Side-chain swaps in a minibinder against a DUF3806 protein

The target is a DUF3806 domain-containing protein from Xanthomonadaceae.

Target sequence: MAENFTEDRRIQEIAEAYSMDAIDFARDHFKLELDWRDGSVAHIETMLSVFHDQLAKAEPSDEQIFGFAKMFGSYVGEVFRRNHGATWGLVKLGGESFPGLQASDSSGLFCPWERTRRRILNGSQDNVWDYYQALVTRDGGNGAAPTSITPMMQKKSWWDRLRGV

Starting binder: MLSLAERVRRAAELVAAAYGDLESMPFMEGFEAFKAYIAADGDDDVDIAALSYEELKEYLEEEGLGEEFSDFVASFTSPWFRPPR

Here is the predicted structure of the unmutated complex.
Amino acid sequence: MAENFTEDRRIQEIAEAYSMDAIDFARDHFKLELDWRDGSVAHIETMLSVFHDQLAKAEPSDEQIFGFAKMFGSYVGEVFRRNHGATWGLVKLGGESFPGLQASDSSGLFCPWERTRRRILNGSQDNVWDYYQALVTRDGGNGAAPTSITPMMQKKSWWDRLRGV
Amino acid sequence: MLSLAERVRRAAELVAAAYGDLESMPFMEGFEAFKAYIAADGDDDVDIAALSYEELKEYLEEEGLGEEFSDFVASFTSPWFRPPR
């Protein structure tokens, strides 16, 4: 039994809604089509690259960064869930819980909201398309574990933000 | 003809001029126009119009034009101010 993961349908419902927002945003503001195929995650990487490159001028708030990280990360998680099988829930990392997924075949845990947040903040070292391809490879053949680092999000406070939306 | 640096600067100006209503141009349309303007006046070893965002960024950084690329990206209405619904 995976003590580090607790399924949560509410997270899936939120992720489905944010994925639709990501699709609309990409089409309306980037003219990029998010088509639920694995390859469309490369479009997520492109948009995150632009967001990263604009940080110094835009000076977005932490709330804005988190909002876009949830939207794009939800789409990444949903693409994996739909094409390769996964369950949304709470992932425990270092005693803290974060929204994420457990892959059905490998039982691997991953947190695409936190990964996309890191991509925005840190740049190409946290490339999301490379991350996604690594997840898919692990699904197919017991590949290496994801190279996620511990999320820097506040404990429990982001659950409160989800409910307060 | 024109140096890469001059083509990049001129391309950024041409996109900005054509981009009179910032809310009417999705980012990738402006980006594709930028590449087309750079390619139009040059005979580069690289097919600039075919480069992805990251490929063009890397190419221009290697040519010492990273700040010019950053200025172009910053000249658009930031997607940060177009919140998700």
């Amino acid at each position: 039994m995976a003590e580090n993961f607790t399924e949560d349908r509410r997270i899936q419902e939120i992720a489905e809604a944010y994925s639709m927002d990501a699709i609309d945003f990409a089409r309306d503001h980037f003219k990029l089509e998010l088509d639920w195929r694995d390859g469309s995650v490369a479009h997520i990487e492109t948009m995150l690259s632009v967001f990263h490159d604009q940080l110094a001028k835009a000076e977005p708030s932490d709330e804005q960064i988190f909002g876009f990280a949830k939207m794009f990360g939800s789409y990444v998680g949903e693409v994996f869930r739909r094409n390769h099988g996964a369950t949304w829930g709470l992932v425990k990392l270092g005693g803290e819980s974060f929204p994420g997924l457990q892959a059905s075949d490998s039982s691997g845990l991953f947190c695409p909201w936190e990964r996309t947040r890191r991509r925005i903040l840190n740049g190409s070292q946290d490339n999301v398309w490379d991350y996604y391809q690594a997840l898919v490879t692990r699904d197919g053949g017991n590949g290496a574990a994801p190279t996620s680092i511990t999320p820097m999000m506040q404990k429990k406070s982001w659950w409160d933000r989800l409910r307060g939306v | 003809m024109l140096s890469l640096a001059e083509r990049v600067r001129r391309a950024a100006e041409l996109v900005a001029a054509a981009y009179g209503d910032l809310e009417s141009m999705p980012f990738m349309e402006g980006f594709e126009a930028f590449k087309a303007y750079i390619a139009a006046d040059g005979d580069d070893d690289v097919d600039i119009a075919a480069l992805s965002y990251e490929e063009l960024k890397e190419y221009l950084e290697e040519e010492g034009l990273g700040e010019e690329f950053s200025d172009f990206v910053a000249s658009f209405t930031s997607p940060w101010f177009r919140p998700p619904r």

Every structure and binding effect here is a computed estimate, and none has been measured.

Q: Say we engineer Y19N into the binder. Is the prediction a gain, a loss or no real change in binding?

A: A predicted gain. Neither tyrosine nor asparagine at this helix 1 position keeps steady contact with the target, so there is no direct explanation. Elsewhere, binder W80 gains a hydrogen bond to target Q54, while binder F81 leaves target A58. This variant becomes the incumbent, the best design so far and the basis for further swaps.

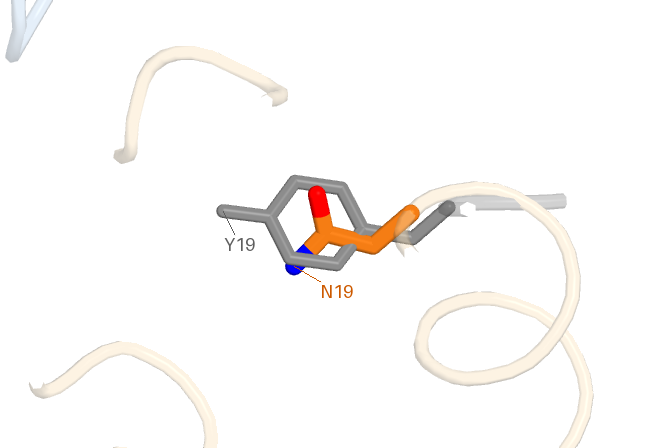
Y19N, with no target residue near enough to draw; close-ups show old side chains in gray, new ones in orange and target residues in blue. Here and below, any dashes link polar atoms that lie close in one sampled model; a bond that most other predictions lack is treated as absent in the text.

Q: If the incumbent takes T77N and P84W, is it expected to lose grip?

A: Yes, its predicted grip loosens. In the binder's tail, W84 keeps proline's contacts with target F68 and M71 and adds Y18, D21, F25 and G67. In helix 4, however, N77 gives up threonine's hold on target Q54, K57 and A58. That loss may outweigh the larger ring's reach, though this trial cannot separate the swaps. Both are dropped.

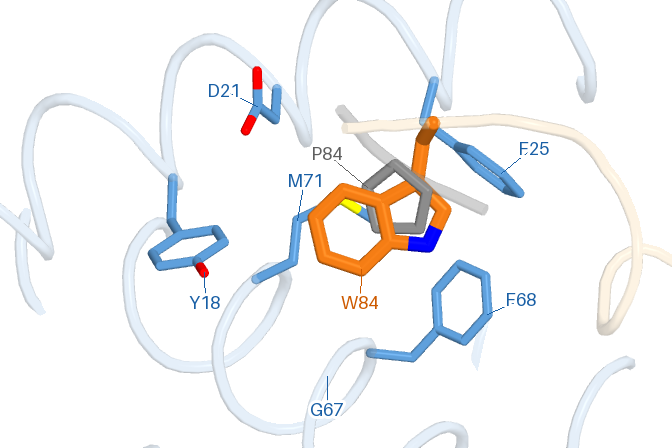
P84W beside target Y18, D21, F25, G67, F68 and M71.

Q: Are P26V and K57R likely to make the binder stickier?

A: No, it is predicted to be far less sticky, and cannot be placed reliably on the target. The incumbent's loop residue P26 rests against target F30 and K31, and its helix 3 K57 forms a salt bridge with target D53. Arginine preserves the charge, so losing proline's rigidity is a plausible but unproven cause. The incumbent stays.

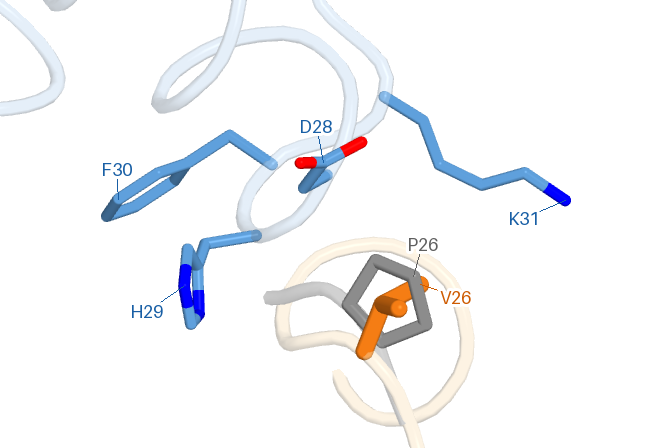
P26V with target D28, H29, F30 and K31.

Q: Would you keep or drop a variant with E23A and F31L?

A: Keep it, since predicted binding improves. Neither binder position, in a loop and helix 2 respectively, steadily touches the target before or after, so the effect is presumably indirect. The binder shifts: its E67 gains a salt bridge to target K57, and its S70 hydrogen-bonds to target Q54. Binder E54 loses its salt bridge to target R119, and binder V73 its backbone bond to Q54. This is the new incumbent.

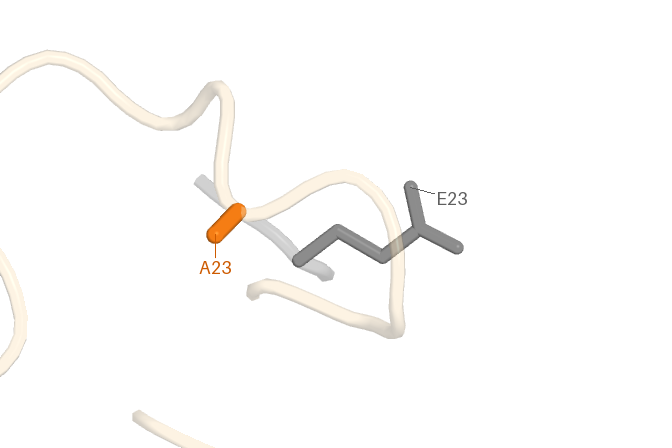
E23A, with no target residue close enough to draw.

Q: Is there any predicted binding benefit from S24D with Y53F?

A: No real benefit or harm is predicted. Binder loop residue S24 only grazes target D28, and aspartate makes no lasting contact. In helix 3, F53 loses tyrosine's hydrogen bond to target D53 but still lies against V50 and D53, and adds S49. The ring may matter more than its hydroxyl. The incumbent stands.

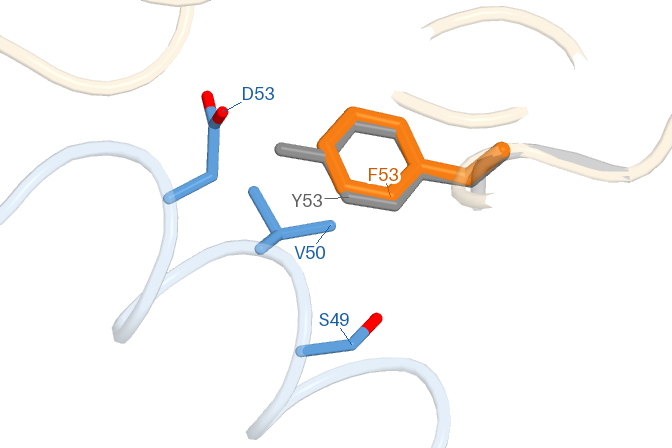
Y53F with target S49, V50 and D53, the old binder overlaid on the new pose.

Q: Would a variant with A36R, I38V, E54D and W80L be expected to bind less well than the incumbent?

A: No, it is predicted to bind better. Binder positions 36 and 38, in helix 2, have no steady target contact either way. In helix 3, the shorter D54 gains a hydrogen bond to target S49, although it remains near the like-charged target D53. In helix 4, L80 keeps tryptophan's contacts with target F25, H29 and F51, but loses F30 and the hydrogen bond to H29. Leucine apparently suffices on this aromatic patch, though no single swap can take credit. All four enter the incumbent.

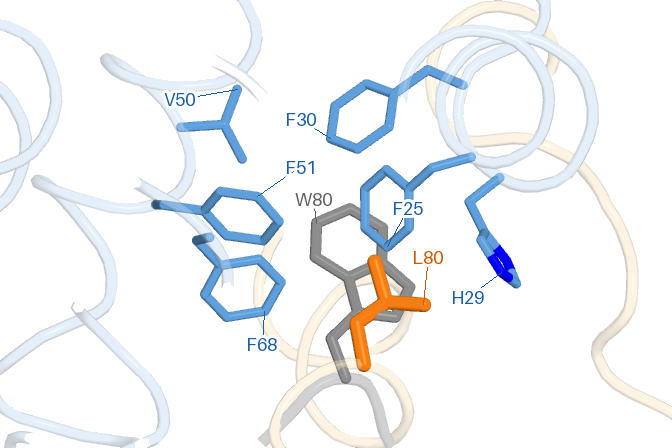
W80L among target F25, H29, F30, V50, F51 and F68.

Q: Say we introduce R85M. Gain, loss or no real change in modelled binding?

A: No real change is predicted. The binder's last residue makes no steady target contact as arginine or methionine, so its charge seems to matter little. R85 stays.

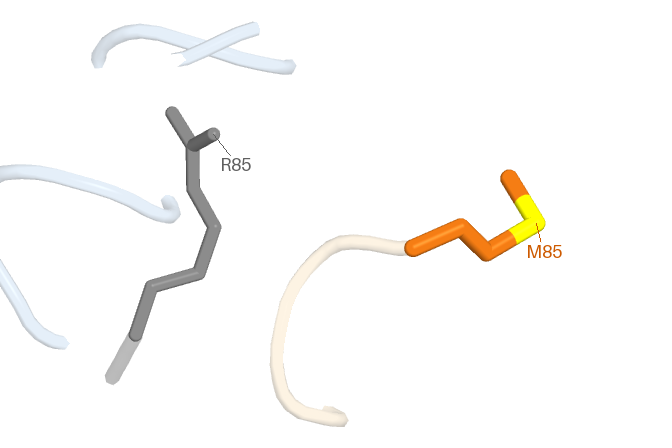
R85M, with no target residue near enough to draw.

Q: With D71A and F81A, would the binder's predicted grip weaken?

A: Yes, it is predicted to loosen greatly. Binder D71, in helix 4, loses its salt bridge to target K57. In the tail, F81 nestles among target F51, Q54, A58, P60 and F68, whereas alanine retains only A58 and adds a backbone hydrogen bond to Q64. The binder shifts, and its E67 also parts from target K57. Either the lost charge or the lost ring could be responsible. Neither swap is kept.

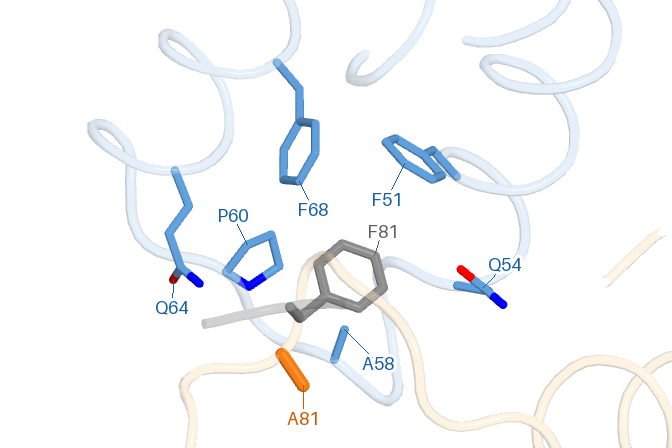
F81A with target F51, Q54, A58, P60, Q64 and F68.

Q: Are F27H, M28Y, E29L and T77S likely to make a stickier binder?

A: No, likely a far less sticky one, with no dependable modelled position. In the incumbent's helix 2, F27 and M28 make backbone hydrogen bonds to target H29 and F30, respectively, while their side chains together cover F30, L32 and V50. Binder E29 just brushes target K31, and binder T77 touches and hydrogen-bonds to target Q54. A more polar or differently shaped side chain may suit that greasy patch poorly, but the blame cannot be divided. The incumbent holds.

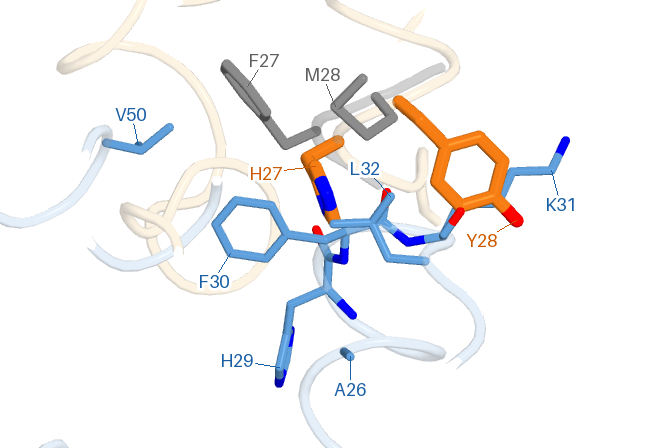
M28Y and F27H overlaid on the earlier pose, with target A26, H29, F30, K31, L32 and V50.

Q: Would you keep or drop M28V together with T77S?

A: Drop them, as predicted binding suffers badly and the binder's placement is uncertain. Short, branched valine may not reach target F30 and L32 as methionine does. Serine keeps threonine's hydroxyl but lacks a methyl group that could lean on target Q54. T77S also appears in the previous trial, so M28V is not necessarily the cause.

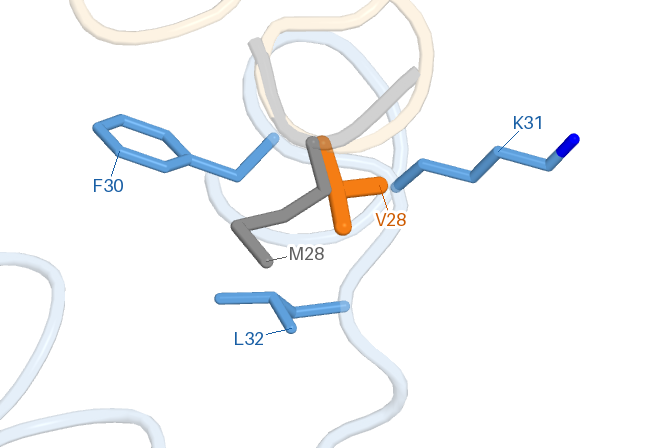
M28V overlaid on the earlier pose, with target F30, K31 and L32.

Q: Does S70N bring any predicted benefit?

A: Neither benefit nor harm is predicted. Binder S70, in helix 4, hydrogen-bonds to target Q54 and K57. Asparagine keeps the backbone bond to Q54 and trades the others for one to the backbone of target D53. One small polar residue seems able to replace another here. The incumbent keeps serine.

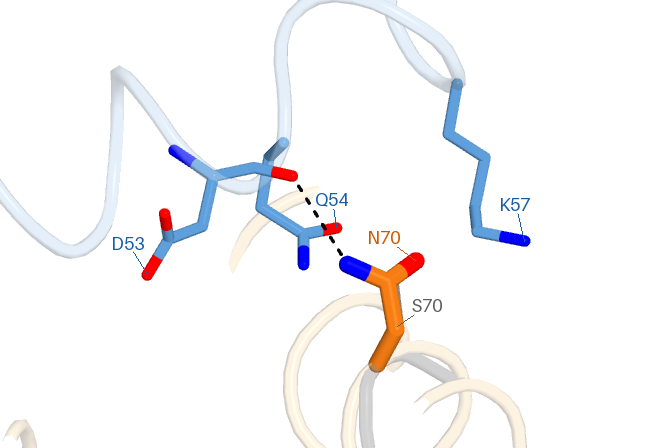
S70N with target D53, Q54 and K57.

Q: Would M28E, D54M, K57L and E67A be expected to bind less well than the incumbent?

A: Yes, far less well in the prediction, which finds no trustworthy arrangement. M28E puts a charge where methionine meets the hydrophobic target F30 and L32. The other swaps remove side chains that bond to the target: binder D54 to S49, binder K57 to D53, and binder E67 to target K57. Any combination could be responsible, and all are discarded.

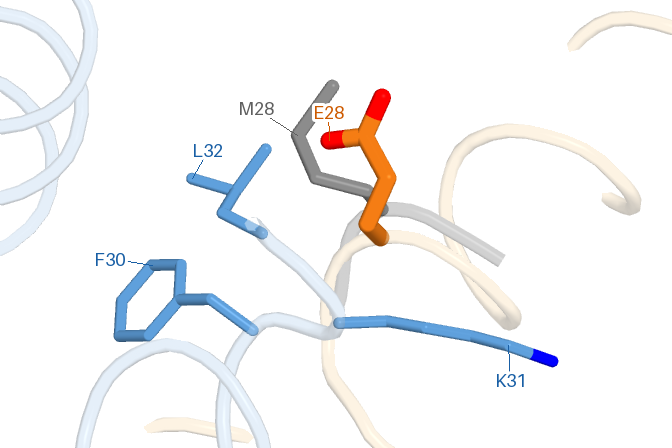
M28E with target F30, K31 and L32.

Q: Say we make F81A alone. Is a gain, a loss or no real change predicted?

A: A large predicted loss. The ring's contacts with target F51, Q54, A58, P60 and F68 vanish, and alanine offers only a backbone hydrogen bond to Q64. The binder moves, losing its E67 salt bridge to target K57 and its S70 backbone bond to target Q54. This swap is thus damaging even without D71A, suggesting that the ring anchors helix 4. F81 stays.

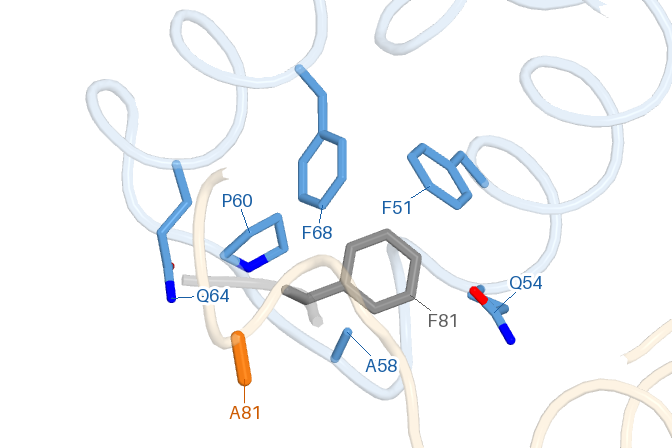
F81A beside target F51, Q54, A58, P60, Q64 and F68.

Q: If we combine S70N, L80N, R82E and P84V, is the binder expected to lose grip?

A: Yes, its predicted grip loosens sharply. Polar N80 abandons leucine's contacts with target F25, H29 and F51, merely skimming Q54 and F68. Binder E82 loses arginine's backbone bond to target Q64, and N70 has no steady contact in the shifted complex. Binder V84 gains contacts with target D21, F25 and M71. Since S70N alone is tolerated, suspicion falls on the others, perhaps chiefly L80N. The incumbent remains.

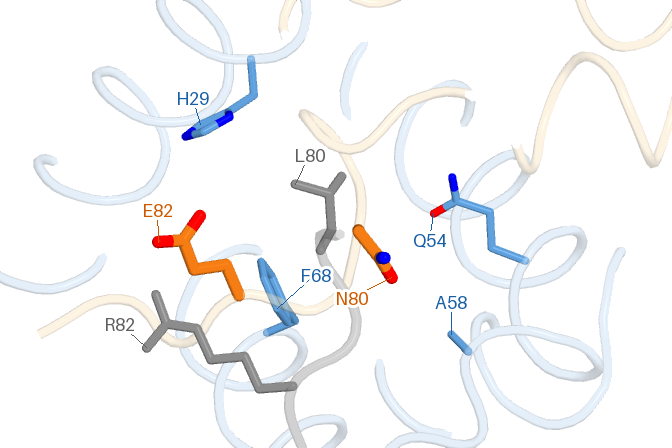
L80N and R82E with target H29, Q54, A58 and F68, the old binder overlaid on the new pose.

Q: Are Y53N, K57G, E67R and V73A likely to increase stickiness?

A: No, the binder is predicted to be much less sticky, with no credible docked position. Y53N removes the ring lying on target S49, V50 and D53. K57G removes the partner of target D53 and may destabilize helix 3. E67R puts a positive charge where glutamate pairs with target K57, and V73A trims a side chain touching target Q54. No single cause is isolated, and none is kept.

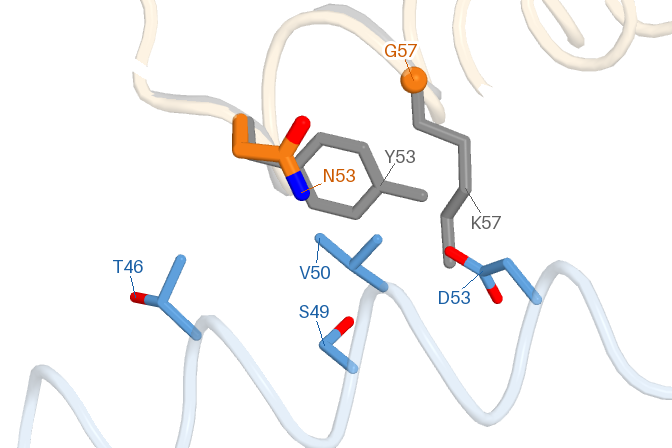
Y53N and K57G overlaid on the earlier pose, with target T46, S49, V50 and D53.

Q: Would you keep or drop K57Y?

A: Either way, predicted binding hardly moves. Binder Y57 still lies against target D53 but cannot form lysine's salt bridge. That bridge therefore looks dispensable, at least when a large side chain preserves the contact. The incumbent retains lysine.

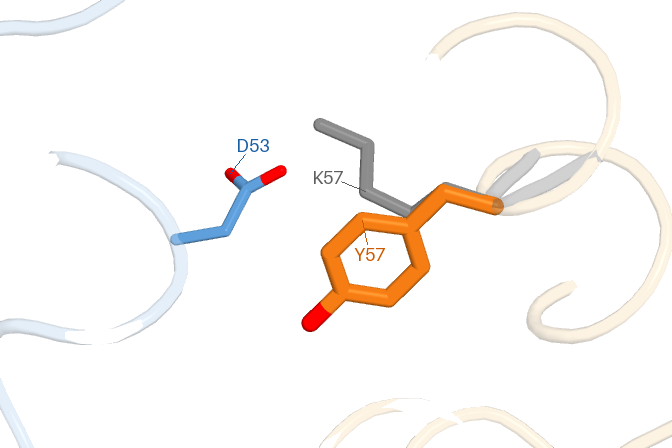
K57Y beside target D53, the old binder overlaid on the new pose.

Q: Any predicted benefit from D71Q with R85K?

A: None, as the pair is a large predicted liability. Neutral Q71 loses aspartate's salt bridge to target K57. The binder shifts, and its E67 bridge to K57 and S70 bonds to target Q54 go too. Binder position 85 makes no steady contact and tolerates methionine, so D71Q is the likelier cause. The incumbent is unchanged.

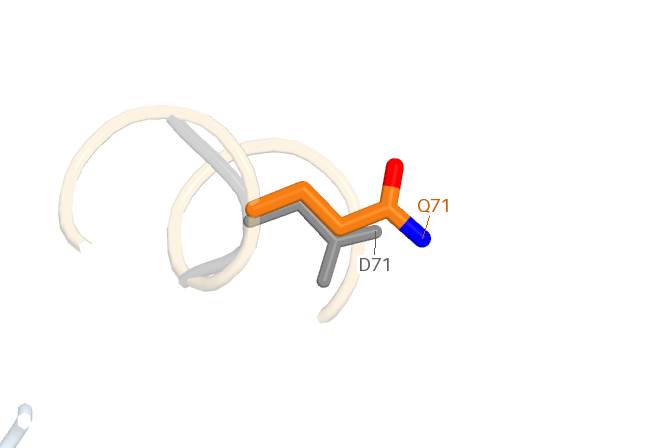
D71Q, with no target residue close enough to draw.

The best design overall comes from the sixth trial and carries Y19N, E23A, F31L, A36R, I38V, E54D and W80L. It is predicted to bind far better than the starting binder, with a confidently modelled interface.

Final binder: MLSLAERVRRAAELVAAANGDLASMPFMEGLEAFKRYVAADGDDDVDIAALSYDELKEYLEEEGLGEEFSDFVASFTSPLFRPPR

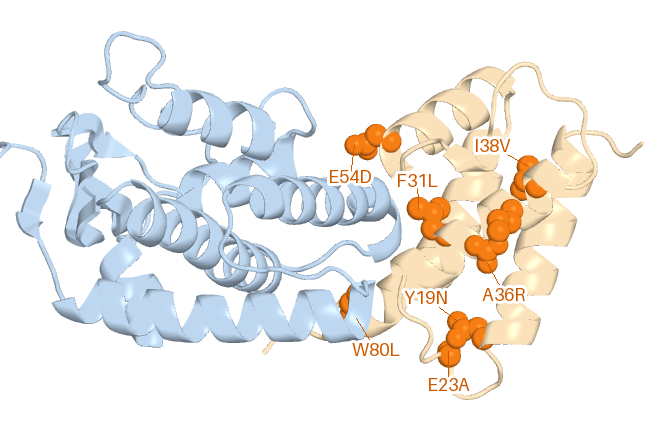
The final complex, with the target pale blue, the binder pale orange and side chains that differ from the start as orange spheres.

What, then, does this target want? The predictions favor hydrophobic side chains on two patches. Binder F81, the best-isolated requirement, fills the site around target F51, A58, P60 and F68, with L80 alongside on F25, H29 and F51. Binder P26, F27 and M28 cover the region around target F30, with backbone hydrogen bonds to H29 and F30, though these positions were only changed alongside others.

The predictions also favor acidic binder residues at 67 and 71 facing target K57, and small polar ones at 70 and 77 near target Q54, with threonine the safest choice at 77. Along target S49, V50 and D53, they favor an aromatic ring at binder 53, accommodate aspartate at 54, and accept lysine or tyrosine at 57.

Above all, they argue against shrinking binder F81 to alanine. Combined swaps also warn against neutralizing binder D71, making binder 27, 28 or 80 polar, and assuming that extra contacts at binder 84 will compensate for losses elsewhere.